The target is a bacterial response regulator containing CheY-like receiver, AAA-type ATPase and DNA-binding domains, though the sequence shown may cover just one domain.

Target sequence: MTLVLYVDDDAMSLKLLEKTSLLLGYEVLICPSPKRSIALACEKQPNVIVVDMNMHEMDGVTLIRALRNQADTRHIPVLVLSATETAVGQPSSMAAGANGYLSKPVDFDELSQAIDRVLAMQK

Starting binder sequence: DDSFIDDIKDLLRKRGSPTAKLVLEILEAMDDKMKEKLRKYVEKAAAKTGITAERRLRAYEYYILKFAFLNFDDDDDDDDLVRFRRRRRQ

Folding the sequences together gives this model.
Amino acid sequence: MTLVLYVDDDAMSLKLLEKTSLLLGYEVLICPSPKRSIALACEKQPNVIVVDMNMHEMDGVTLIRALRNQADTRHIPVLVLSATETAVGQPSSMAAGANGYLSKPVDFDELSQAIDRVLAMQK
Amino acid sequence: DDSFIDDIKDLLRKRGSPTAKLVLEILEAMDDKMKEKLRKYVEKAAAKTGITAERRLRAYEYYILKFAFLNFDDDDDDDDLVRFRRRRRQ
Repeated sequence: MTLVLYVDDDAMSLKLLEKTSLLLGYEVLICPSPKRSIALACEKQPNVIVVDMNMHEMDGVTLIRALRNQADTRHIPVLVLSATETAVGQPSSMAAGANGYLSKPVDFDELSQAIDRVLAMQK
Repeated sequence: DDSFIDDIKDLLRKRGSPTAKLVLEILEAMDDKMKEKLRKYVEKAAAKTGITAERRLRAYEYYILKFAFLNFDDDDDDDDLVRFRRRRRQ
């Protein structure tokens, strides 16, 4: 069973992501704090981390870089969720080390497919 | 009225994905009063996102899930909250 860590500072978004993902058959961790999510990812070793791009404390690009700088998390696939146009937001996300970029509002079937893809391509 | 929801149900049936099946189950559990509130909510929310036709289908699924799980906290708390929370309080 796949363990997904969602990092998003909007509590309503986390609740939606959690409830929908559980009903779709995932195990789920949620974290409203991007700073705390690094330690949580080290401890829990999720199979994939899904990061919101626009967070007050720390944006998604900064979080991805931090995850890539930690030995315990640098290999965990990361997917970005963003309302920003893909052509604008995807290049910096991918340069920081993201493995995929999804637009909002989230299509949970596309999310599931992206999770499957990044897990299949993991080294 | 009901044609909006029925059109969405038809699209969900054609899609047949795990998410589409989940959203269809949610819609089939709603009564007419709830469906009317959903229609107003989804039209308003989808308009805010500047949606193309393709993204409009994805928006419908997303906002129906959001409506079902989250948004009844923001409305009239006697009818809507009781209906979505009735399993929680007997």

Every structure and outcome here comes from computation, and no affinity has been measured.

## Step 1

How does S17V/Y63M/L70A compare with the starting minibinder?

Result: It scores below the start, which remains the current lead. Originally, the binder's loop residue Ser17 hydrogen-bonds to target Asp109, while its helix 4 residues Tyr63 and Leu70 touch target Pro105 and Met12/Lys15, respectively. Valine cannot replace serine's hydroxyl, but the variant has no reliable binding pose, so the cause is uncertain.

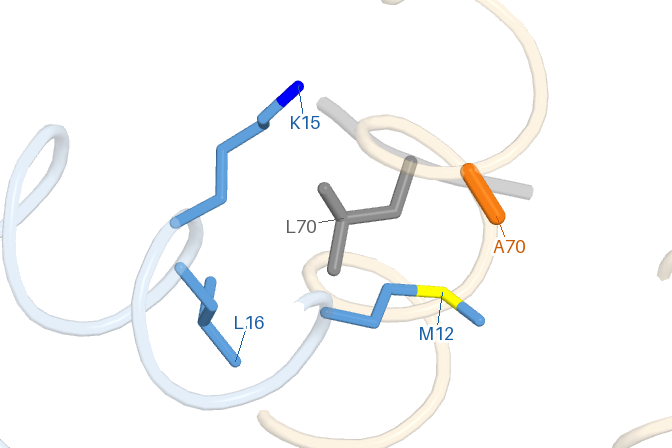
L70A near target Met12, Lys15 and Leu16, with the old side chain gray, the new one orange and target residues blue. The close-ups each come from a single predicted structure, whose polar contacts are dashed; the text goes by what most predictions agree on, which may be fewer bonds.

## Step 2

What happens with P18V/A20M/R58D?

Result: The variant is predicted to bind far worse, and cannot be placed with confidence. Binder Pro18 and Ala20, in helix 2, only graze the target. Arg58, in helix 4, lies against target Asp107 and forms a salt bridge with Glu110. Putting aspartate beside these acids plausibly turns attraction into repulsion.

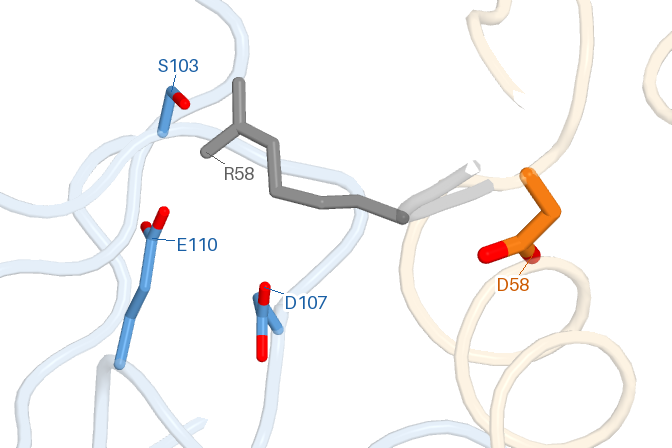
R58D overlaid on the earlier pose, with target Ser103, Asp107 and Glu110.

## Step 3

Does L22I, in helix 2, make a difference?

Result: It scores above the start and becomes the current lead. Binder Leu22 touches target Leu23, whereas isoleucine reaches Leu24 as well. Both side chains are nonpolar and equal in size, so the gain probably comes from shape.

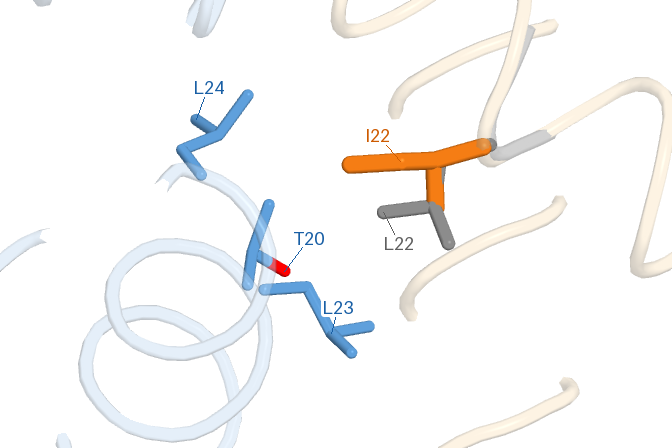
L22I beside target Thr20, Leu23 and Leu24.

## Step 4

How does I22M/Y62V/F69A fare?

Result: It falls far below the current lead, with no dependable pose. Besides altering Ile22, it removes large rings from binder helix 4: Tyr62 covers target Leu16, Pro105 and Val106, and Phe69 lies along the target helix bearing Lys19. Smaller side chains may leave this surface poorly filled.

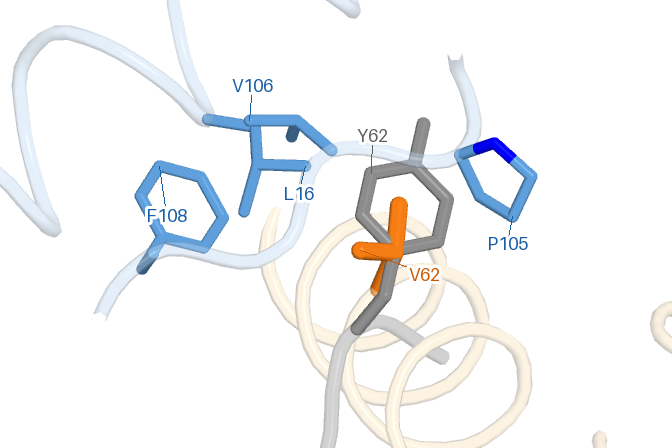
Y62V with target Leu16, Pro105, Val106 and Phe108.

## Step 5

What is the effect of R15N/T19Y/I22M?

Result: Predicted binding is far worse, and the pose is uncertain. In the current lead, Arg15 of helix 1 forms salt bridges with target Asp107 and Asp109. Thr19 of helix 2 touches target Phe108 and hydrogen-bonds with Asp109. Asparagine lacks the charge and tyrosine may be too bulky, although Met22 could also contribute.

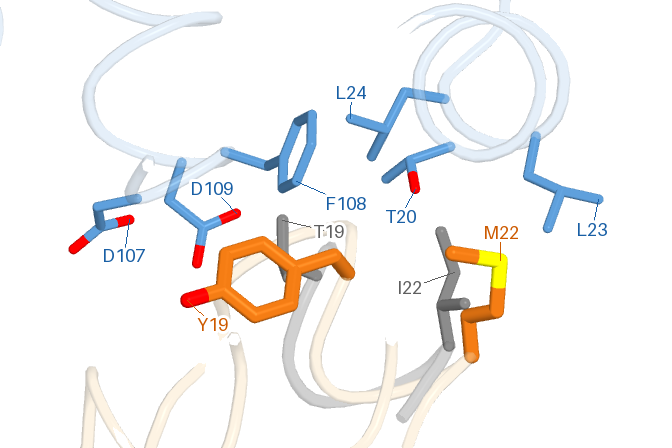
T19Y/I22M overlaid on the earlier pose, with target Thr20, Leu23, Leu24, Asp107, Phe108 and Asp109.

## Step 6

Where does A20M/R58K/F84Y rank?

Result: Far below the current lead, without a trustworthy pose. Binder Arg58 pairs with target Asp107 and Glu110, and lysine keeps its charge but not its broad hydrogen-bonding group. That may matter, but so may Met20, which also appears in step 2. Binder Phe84, in helix 5, has no consistent target contact to lose.

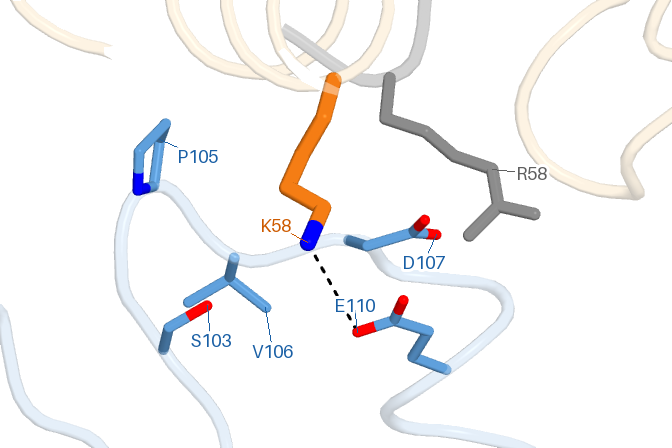
R58K with target Ser103, Pro105, Val106, Asp107 and Glu110.

## Step 7

What about R15V/R55F/Y62M?

Result: This variant is predicted to bind far worse, and its placement is unresolved. Valine cannot form binder Arg15's salt bridges, and methionine lacks the flat ring that Tyr62 lays over target Leu16, Pro105 and Val106. Either could be costly. Binder Arg55, in helix 4, makes no lasting target contact.

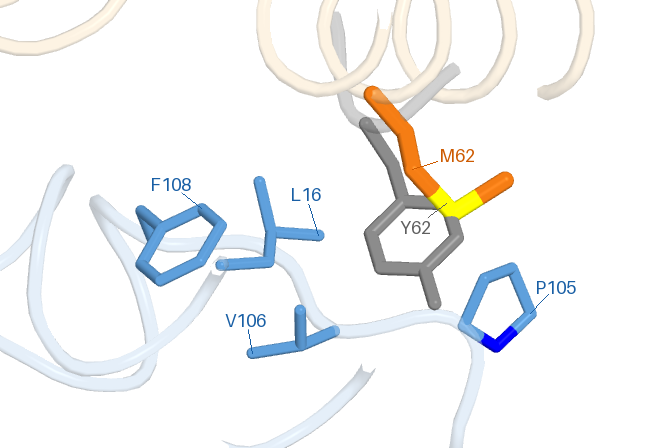
Y62M among target Leu16, Pro105, Val106 and Phe108.

## Step 8

How does D2N/A29L/R85V compare?

Result: It scores above the current lead and replaces it. Binder positions 2 (loop) and 29 (helix 2) have no stable target contact before or after. In helix 5, Val85 meets target Leu23, which Arg85 does not.

The pose also shifts. Binder Val82 gains target Lys19 and Leu23, and binder Asp73 gains Lys15, while binder Leu65 leaves Thr20 and Phe69 leaves Leu23. Nonpolar cover for Leu23 from helix 5 may help, though no mutation is tested alone.

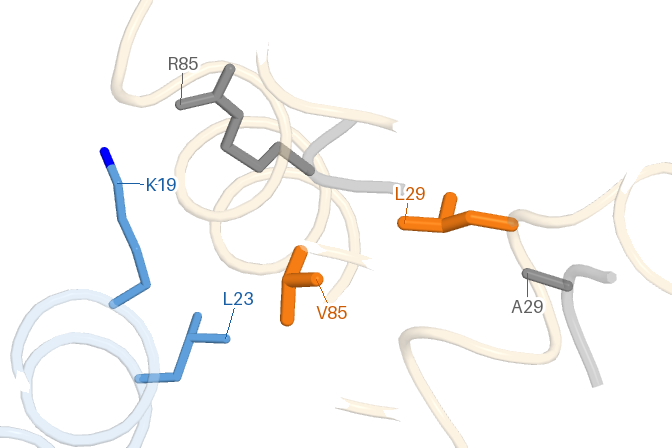
R85V/A29L, with target Lys19 and Leu23.

## Step 9

What does I22S do?

Result: The variant is predicted to bind far worse. Serine still touches target Leu23 but no longer reaches Leu24. Elsewhere, binder Phe69 loses target Leu16 and its backbone hydrogen bond to Lys15, and binder Asp73 loses Lys15. A small polar side chain seems a poor partner for these leucines.

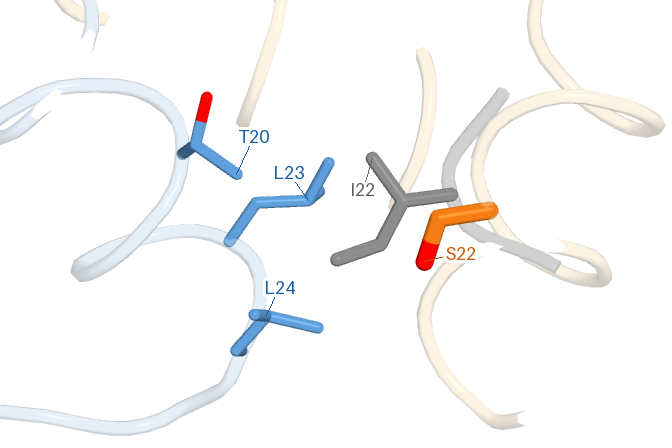
I22S beside target Thr20, Leu23 and Leu24.

## Step 10

How does L65F/D73S/R89Y score?

Result: It lands far below the current lead, and no reliable pose emerges. Binder Leu65 (helix 4) rests on target Phe108, Asp73 (loop) touches target Lys15, and Arg89 (helix 5) hydrogen-bonds to the backbone of target Leu23. Crowding by Phe65 is one possible cause, and loss of the charged side chains is another.

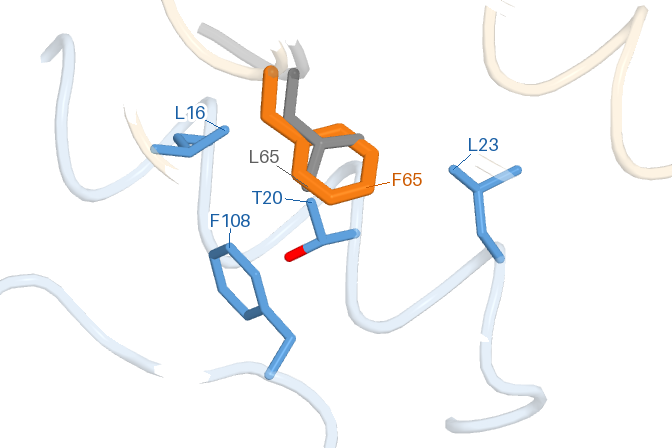
L65F with target Leu16, Thr20, Leu23 and Phe108.

## Step 11

And R15A/L65F/V82L?

Result: Predicted binding is far worse, again with an uncertain pose. Alanine removes binder Arg15's pairing with target Asp107 and Asp109. The other mutations add bulk where the binder already meets target Phe108 (position 65) and Lys19/Leu23 (position 82). Phe65 recurs from step 10, but is never isolated.

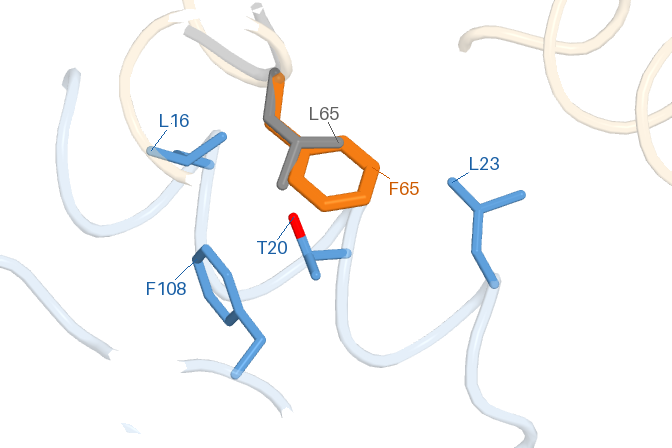
L65F amid target Leu16, Thr20, Leu23 and Phe108.

## Step 12

What follows from F69W/D73E/D78W?

Result: The design scores far below the current lead. Binder Trp69 touches target Met12, Lys15 and Lys19, but gives up Leu16 and the backbone hydrogen bond to Lys15. Glu73 loses target Lys15. In the loop, Trp78 newly contacts target Lys19 and Leu23 and hydrogen-bonds to the Lys19 backbone.

Binder Asp75 gains a salt bridge with target Lys19, and binder Leu65 and Leu81 add contacts, but Val82 loses Lys19 and Arg89 loses its hydrogen bond. The tryptophans may displace a better arrangement, though the contacts do not clearly explain so large a drop.

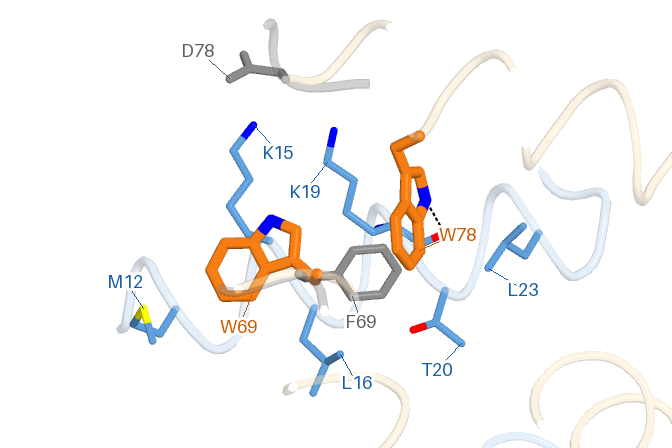
F69W/D78W with target Met12, Lys15, Leu16, Lys19, Thr20 and Leu23.

## Step 13

How does S17V/T19Y/R58Y fare?

Result: It is predicted to bind far worse and has no well-defined pose. Binder Ser17 and Thr19 hydrogen-bond with target Asp109, and binder Arg58 pairs with Asp107 and Glu110. Replacing all of them probably leaves this acidic patch poorly matched.

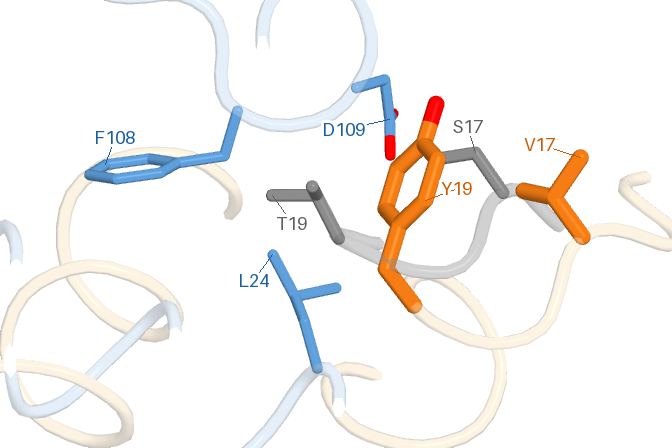
T19Y/S17V overlaid on the earlier pose, with target Leu24, Phe108 and Asp109.

## Step 14

What is the outcome of I22F/L65Q/K66Q?

Result: The variant scores far below the current lead and cannot be reliably positioned. Phenylalanine may crowd the spot where binder Ile22 meets target Leu23 and Leu24. Glutamine is a polar substitute for binder Leu65 against target Phe108, and it shortens binder Lys66, which touches target Met12. Their separate effects are unknown.

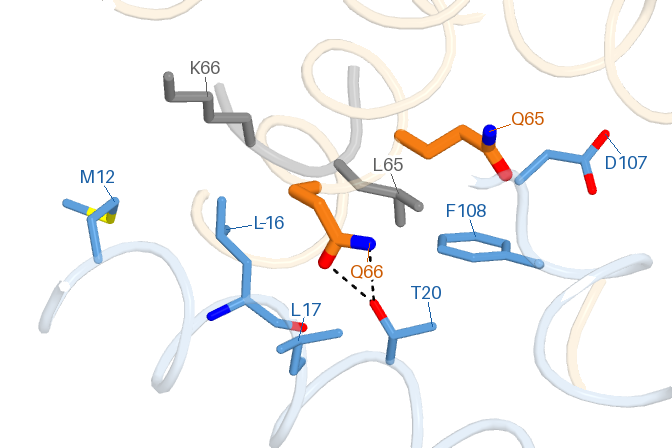
K66Q/L65Q with target Met12, Leu16, Leu17, Thr20, Asp107 and Phe108.

## Step 15

Where does E28D/E36D/A59L rank?

Result: Above the current lead, so these mutations carry forward. Binder positions 28 (helix 2) and 36 (helix 3) stay acidic and make no consistent target contact. In helix 4, Leu59 brushes target Pro105, which alanine does not. This extra nonpolar contact may help, but is too light to explain the gain with certainty.

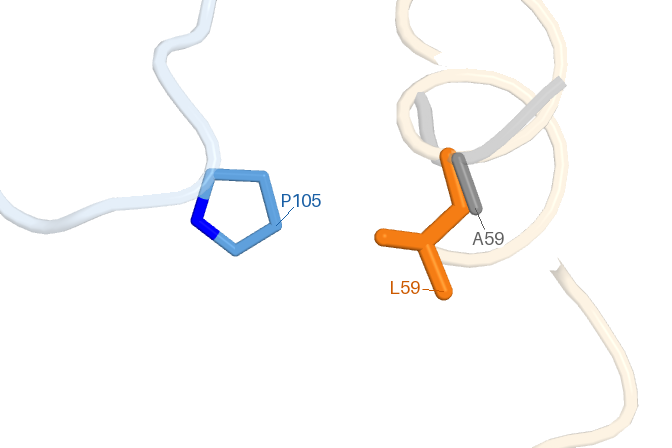
A59L near target Pro105.

## Step 16

What does F69L change?

Result: It scores about level with the current lead, which is retained. Leucine keeps binder Phe69's contacts with target Leu16 and Lys19 and adds Met12 and Lys15. Binder Leu65 also gains target Thr20, and Val82 gains target Leu22. An aromatic ring appears unnecessary here, and the added contacts bring no predicted benefit.

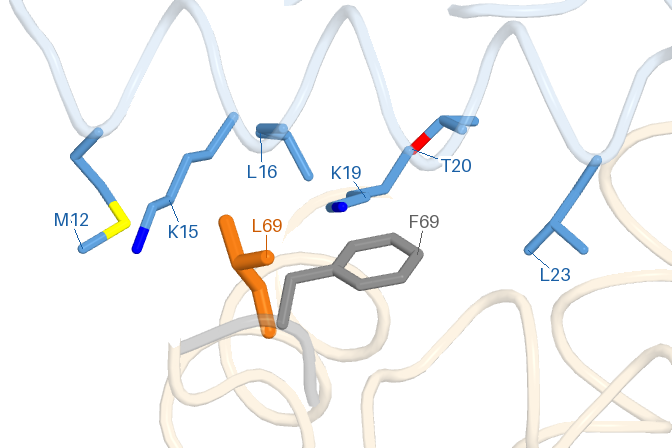
F69L with target Met12, Lys15, Leu16, Lys19, Thr20 and Leu23.

## Step 17

How does F4L/D31S/L70A compare?

Result: It is predicted to bind better and becomes the current lead. Binder positions 4 (helix 1) and 31 (loop) have no lasting target contact either way, and Ala70 touches target Met12 just as leucine does. The contacts do not explain the gain. L70A also appears in the lower-scoring step 1, showing why a combination cannot settle the value of one mutation.

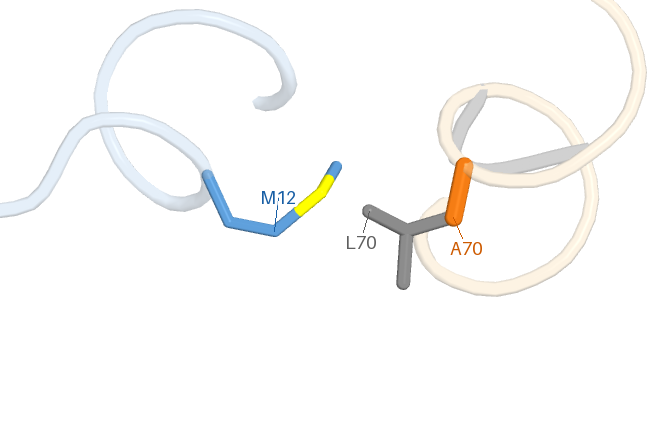
L70A beside target Met12.

## What this target favors

The best design comes from step 17 and carries D2N/F4L/L22I/E28D/A29L/D31S/E36D/A59L/L70A/R85V. It scores far above the start, with a confidently predicted interface.

Final binder sequence: DNSLIDDIKDLLRKRGSPTAKIVLEILDLMSDKMKDKLRKYVEKAAAKTGITAERRLRLYEYYILKFAFANFDDDDDDDDLVRFVRRRRQ

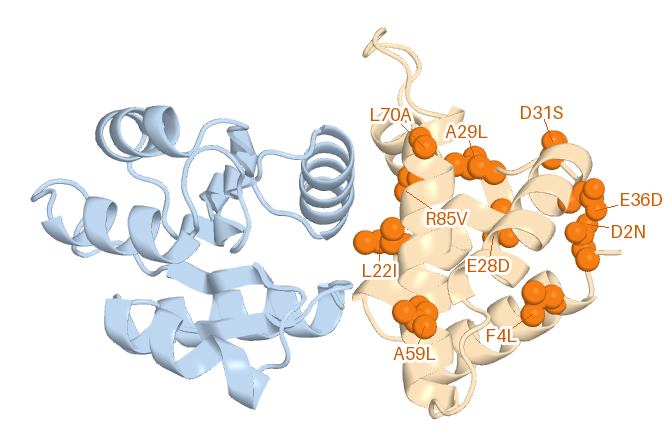
The final complex, with the target pale blue, the binder pale orange and side chains that differ from the start as orange spheres.

At the target's acidic patch of Asp107, Asp109 and Glu110, the predictions favor keeping binder Arg15 and Arg58 for salt bridges, and the small hydroxyl residues Ser17 and Thr19 for hydrogen bonds. Every variant altering these scores lower, although each carries several mutations.

On the nonpolar surface, they favor well-fitted hydrophobic side chains. The clearest case is binder position 22, facing target Leu23 and Leu24, where isoleucine beats leucine and serine does far worse. The best design also sets Val82 and Val85 against target Leu23, Leu65 against Phe108, Leu59 against Pro105, and Tyr62 over Leu16, Pro105 and Val106. Binder position 69 accepts phenylalanine or leucine, and alanine suffices at 70.

Around the edge, binder Asp73 and Asp80 pair with target Lys19, while binder Arg86 and Arg89 hydrogen-bond to the backbone of target Leu22 and Leu23.

The predictions argue against serine at binder position 22 and, less directly, against replacing Arg15 or Arg58, shrinking Tyr62, or adding larger aromatic rings at 19, 22, 65, 69 or 78. Throughout, additional contacts alone do not guarantee better predicted binding.